Target, an anti-sigma factor antagonist from Azospira: MDNQAVNRQHNGECSLALEGRLDYSNTVNFHSRCNSLIAMPEASRVILDCGKLTYIDSSGIGALMVINDRVTREGKSLELHNCSSDVKKVLKLVNLHKVLKLV

Starting binder, a 93-residue minibinder: SEKEIEELREKLPILEFLLSKLQEVVKEIYEEARKNPEEVKEKIKELKKLIESLKEDLEKLKEEAKKAGDKKIAKDVKKLIKAVEELEKMLDN

Two binder helices lay across a largely helical site on the target. The first ran past target V28, H31, G62, A63, M65 and V66 toward V94, while the second met L93, I61, the polar stretch D57, S58 and S59, and the loop residue Y24. All the structures and effects below were model predictions, and none was checked at the bench.

The first mutant combined E to P at position 28 with L to V at position 61. Binder E28 had grazed target N95, and the backbone of L61 had hydrogen bonded to target Y24. In silico, affinity fell below that of the parent sequence, the best design up to that point. V61 kept the bond and packed against Y24, while P28 made no lasting contact. Proline may have disturbed the first helix, although valine is also a poor helix former.

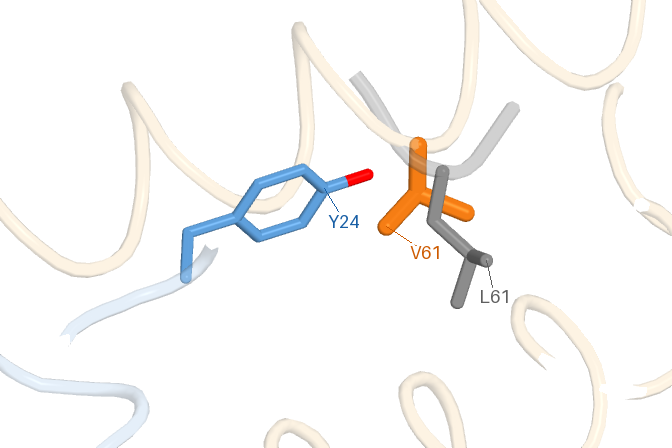
L to V at position 61 beside target Y24, with the old side chain gray, the new one orange and target residues blue. Only one of the repeated predictions is pictured each time, with dashes for its possible hydrogen bonds; the text goes by what most predictions agree on, which may be fewer bonds.

Next came E to L at position 10 with V to Y at position 25. E10 had touched target V28 and hydrogen bonded to H31, and V25 had rested on target V94. The pair was expected to lower affinity. L10 kept only V28, while Y25 reached M65 and bonded to the V94 backbone. Losing H31 may have outweighed those gains, but neither substitution was tried alone.

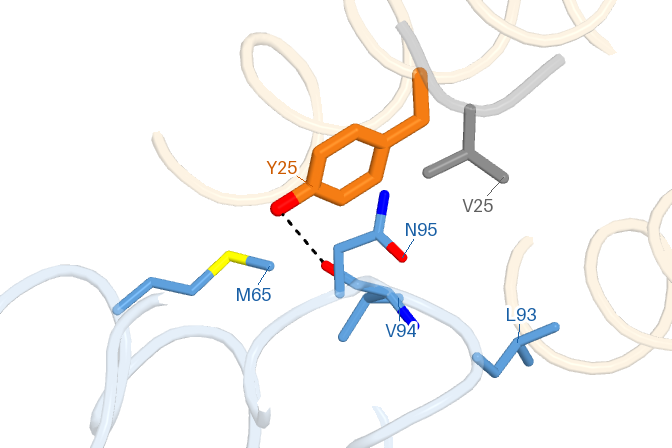
V to Y at position 25, with target M65, L93, V94 and N95.

D to Q at position 57 replaced an aspartate that packed on target Y24, bonded to S59 and sat near the target's own D57. Swapped into the parent sequence, it left predicted binding about the same. Glutamine turned the charge repulsion into a hydrogen bond, but binder E10 lost H31 and L61 lost its bond to Y24, perhaps cancelling the benefit.

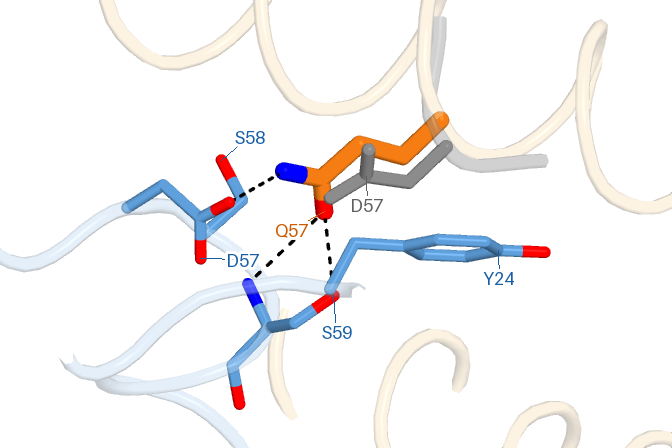
D to Q at position 57, with target Y24, D57, S58 and S59.

S to Y at position 53 replaced a serine that hydrogen bonded to target S58. The prediction was strongly unfavorable. Tyrosine lost the bond and only brushed S58, suggesting that a large, rigid ring could not place its hydroxyl usefully against this polar stretch.

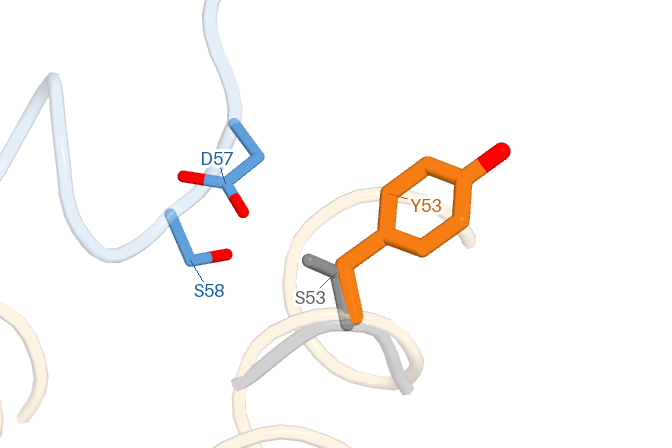
S to Y at position 53, with target D57 and S58.

E to T at position 10 shortened the side chain that lay on target V28 and bonded to H31. The computed verdict was stabilizing for binding, and this mutant became the parent sequence. T10 packed on both residues without the hydrogen bond, and binder E7 now reached V28. A compact, uncharged residue probably suited this partly nonpolar patch, and unlike leucine it stayed against H31.

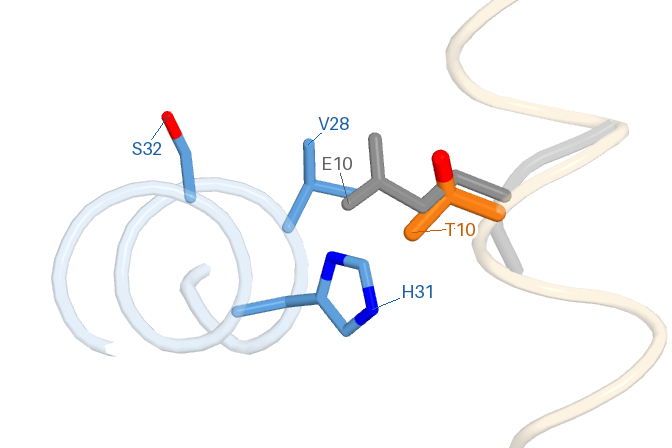
E to T at position 10, with target V28, H31 and S32.

L to R at position 22 was paired with D to Y at position 57. L22 had only skimmed target V94, while binder D57 had engaged Y24 and S59. In silico, affinity dropped far below that of the parent sequence. No reliable bound arrangement emerged, so contacts could not explain the loss. Tyrosine may have crowded the polar stretch, or arginine may have upset the binder's own packing.

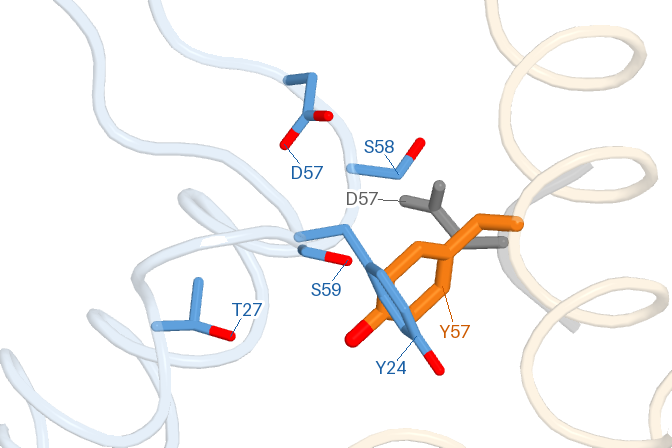
D to Y at position 57, overlaid on the earlier design's pose, with target Y24, T27, D57, S58 and S59.

K to A at position 21 trimmed a lysine lying across target M65 and V94. This was not expected to alter affinity. Alanine still touched M65 but fell short of V94, so the lysine's length and charge apparently added little.

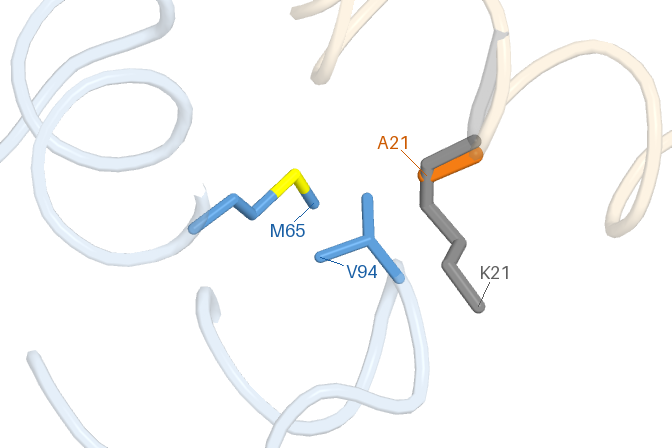
K to A at position 21, with target M65 and V94.

L to Y at position 47 changed a residue packed against target L93. In the parent sequence, the swap made no real difference to modelled binding. Tyrosine kept the packing and bonded to the L93 backbone, but binder V25 and E28 lost their contacts with target V94 and N95, possibly an even trade.

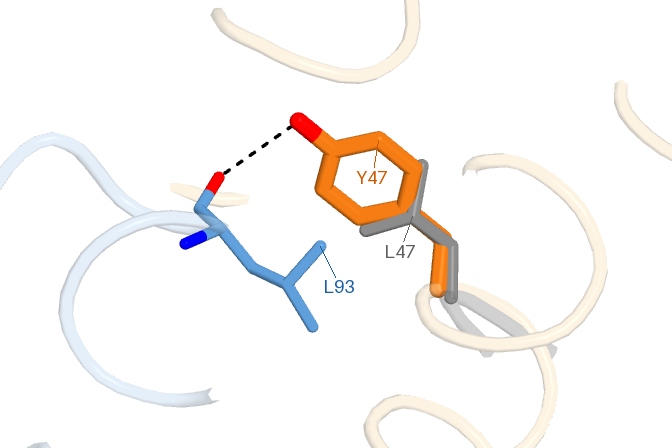
L to Y at position 47, with target L93.

Another mutant carried E to L at position 46 and L to A at position 50. E46 had leaned on target L93, and L50 had packed against S58 and I61. The pair was predicted to be highly unfavorable. L46 still touched L93, whereas A50 kept only a backbone bond to S58. Lost hydrophobic cover over I61 was the likeliest cause, though the two substitutions were not separated.

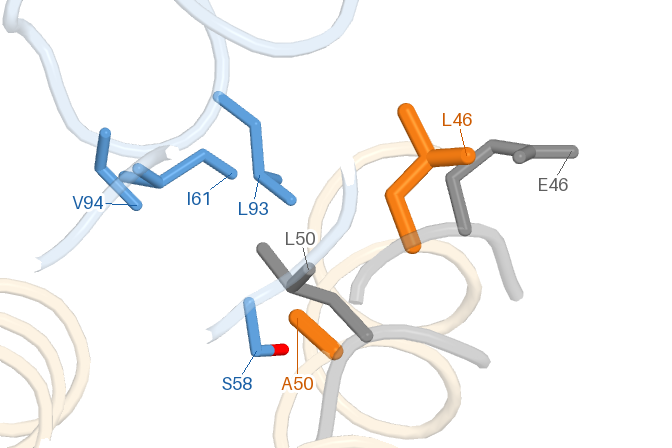
L to A at position 50 and E to L at position 46, with target S58, I61, L93 and V94.

L to Q at position 15 came with S to Q at position 53. L15 had packed on target S59, and S53 had bonded to S58. The model judged the pair stabilizing for binding, and both were carried forward. Q15 hydrogen bonded to S59, and Q53 to the S58 backbone. Flexible amides plausibly suited these serines, giving S59 a polar partner that leucine could not supply, but the credit belonged to the pair.

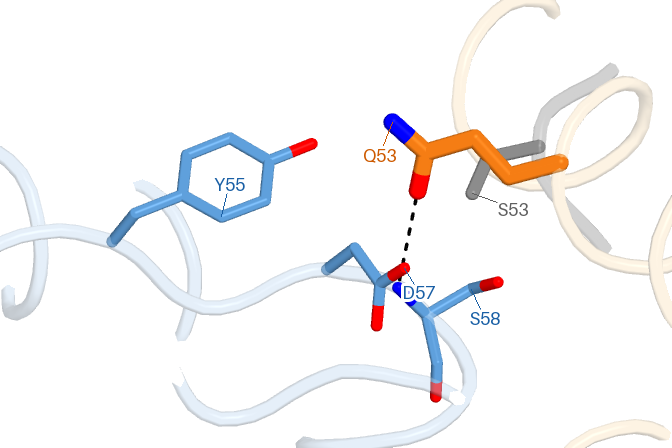
S to Q at position 53, with target Y55, D57 and S58.

E to F at position 28 replaced a glutamate that by then hydrogen bonded to target N95. In silico, affinity was on par with the parent sequence. Phenylalanine found no stable partner, so the bond to N95 seemed dispensable.

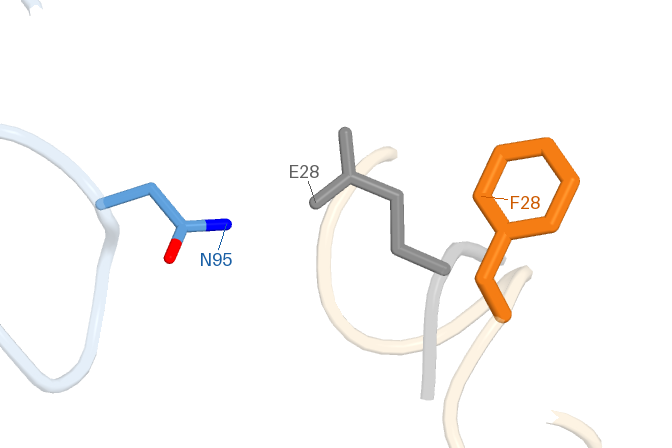
E to F at position 28, with target N95.

P to A at position 13 was combined with L to A at position 18. P13 had hardly reached target V66, and L18 had packed on S58 and I61. Together they were expected to raise affinity, and this mutant became the parent sequence. A13 remained peripheral and A18 only grazed S58 and G62. Binder I14 gained target T27 and S59 but lost V66, while L50 shifted from S58 to target D57. Less bulk at 18 may have let the helices settle differently, and removing proline may have steadied the first helix.

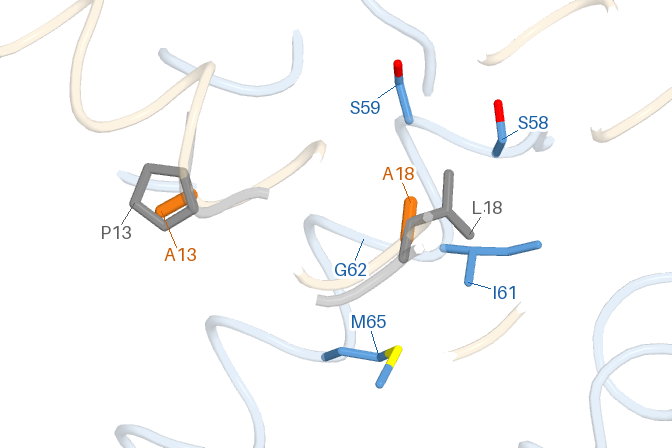
L to A at position 18 and P to A at position 13, with target S58, S59, I61, G62 and M65.

A to P at position 13 then came with L to I at position 47. A13 had lain at the fringe of target V66, and L47 against L93. Introduced into the parent sequence, they left predicted binding essentially unchanged. Both new residues kept those contacts. That proline could return without evident cost hinted that position 18 mattered more in the previous gain, although the accompanying isoleucine left this unproven.

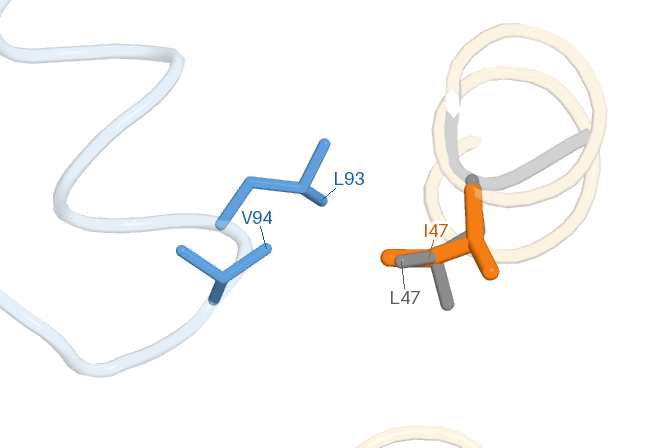
L to I at position 47, with target L93 and V94.

Q to N at position 53 shortened a glutamine that now bonded to target Y55. The prediction was no appreciable effect. Asparagine bonded to target D57 and S58 instead, suggesting that either amide could find a partner here.

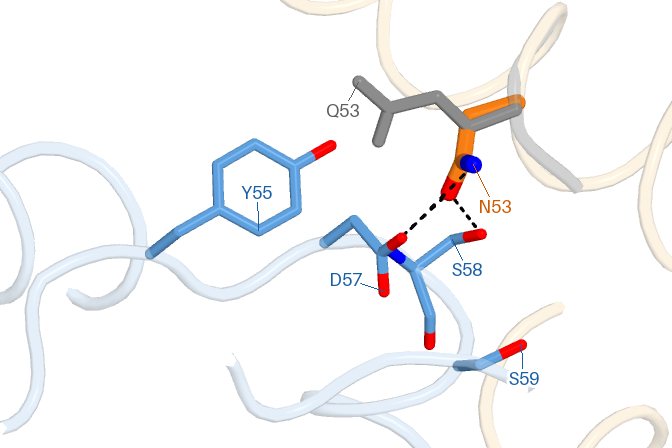
Q to N at position 53, with target Y55, D57, S58 and S59.

L to S at position 54 was paired with D to H at position 57. L54 had met target S58 through a backbone bond, and binder D57 still contacted Y24 and S59. The computed verdict was neutral for binding. S54 kept the backbone bond, and H57 bonded to target D57, S58 and S59. Binder L50 and L61 lost contacts, however, which may have offset the richer network.

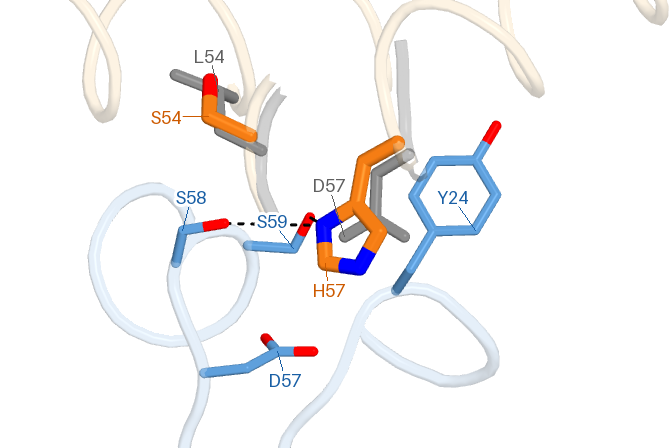
D to H at position 57 and L to S at position 54, with target Y24, D57, S58 and S59.

E to Q at position 7 was tried with L to I at position 47, where the old residues touched target V28 and L93 respectively. In silico, affinity roughly matched that of the parent sequence. Both contacts survived, as seemed reasonable for similarly sized replacements against nonpolar partners.

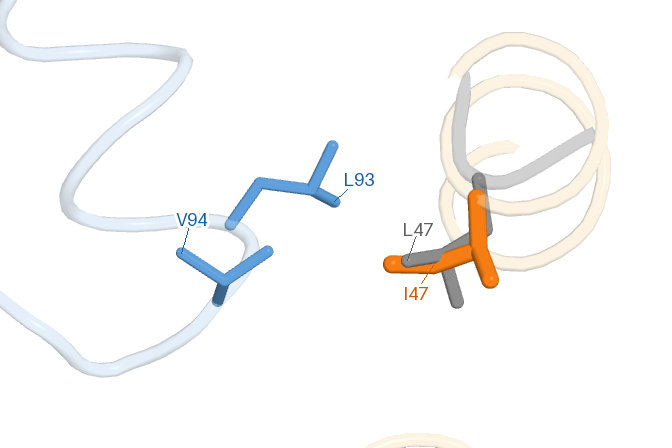
L to I at position 47, with target L93 and V94.

K to R at position 21 enlarged the side chain spanning target M65 and V94. It was expected to leave affinity much as it was. Arginine added packing on L96 and a bond to the V94 backbone. Since alanine had also been neutral, this position probably contributed little beyond touching M65.

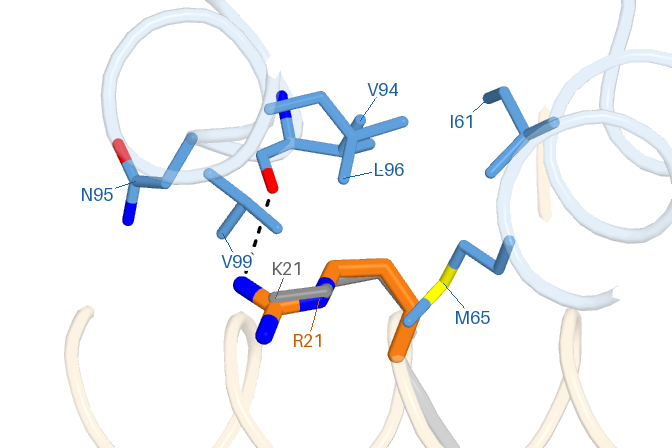
K to R at position 21, with target I61, M65, V94, N95, L96 and V99.

V to Q at position 25 came with D to N at position 57. V25 had rested on target V94, and binder D57 had bonded to S59 beside the like charge of target D57. Placed in the parent sequence, the pair did not noticeably shift modelled binding. Q25 kept V94 and bonded to N95, while N57 bonded to target D57 and S59. Binder L50 again lost contacts, which might explain why the new bonds brought no gain.

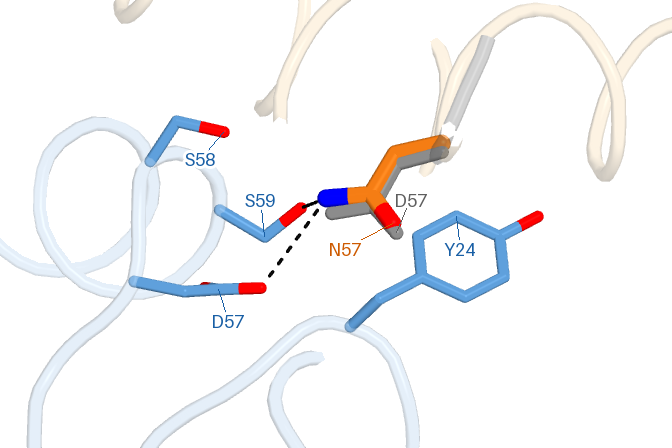
D to N at position 57, with target Y24, D57, S58 and S59.

The best design overall carried E to T at position 10, P to A at 13, L to Q at 15, L to A at 18 and S to Q at 53. It had a confidently modelled interface and was predicted to bind far better than the start.

Final binder: SEKEIEELRTKLAIQEFALSKLQEVVKEIYEEARKNPEEVKEKIKELKKLIEQLKEDLEKLKEEAKKAGDKKIAKDVKKLIKAVEELEKMLDN

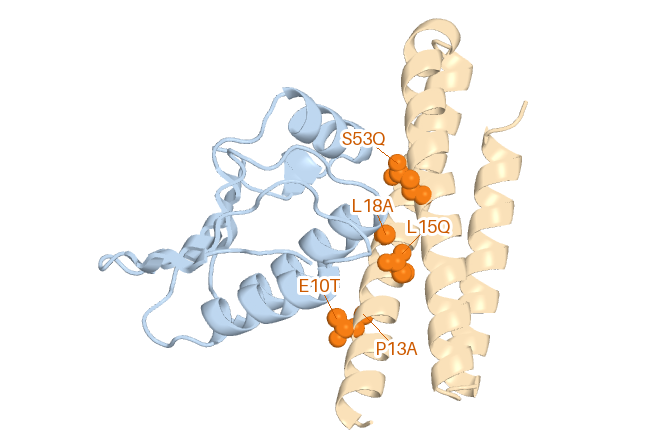
The whole final complex, with the target pale blue, the binder pale orange and side chains differing from the start as orange spheres.

Taken together, the predictions favored hydrophobic cover beside flexible polar partners for the target's serines. Binder I14 sat over target G62 and A63, F17 over M65 and V66, and K60, L61 and E64 around Y24, although of these only L61 was varied. A leucine-sized group at 50 appeared important for covering target I61, while position 47 accepted leucine, isoleucine or tyrosine against L93. The preferred combination had compact threonine at 10 against target H31, glutamine at 15 for S59, alanine at 18 near G62, and an amide at 53 for the stretch from Y55 to S58.

The predictions argued against tyrosine at 53 and, less certainly because they came in pairs, against alanine at 50, proline at 28, leucine at 10 with tyrosine at 25, and arginine at 22 with tyrosine at 57. Relieving the charge repulsion at binder position 57, or adding hydrogen bonds near target L93, V94 and N95, brought no predicted gain.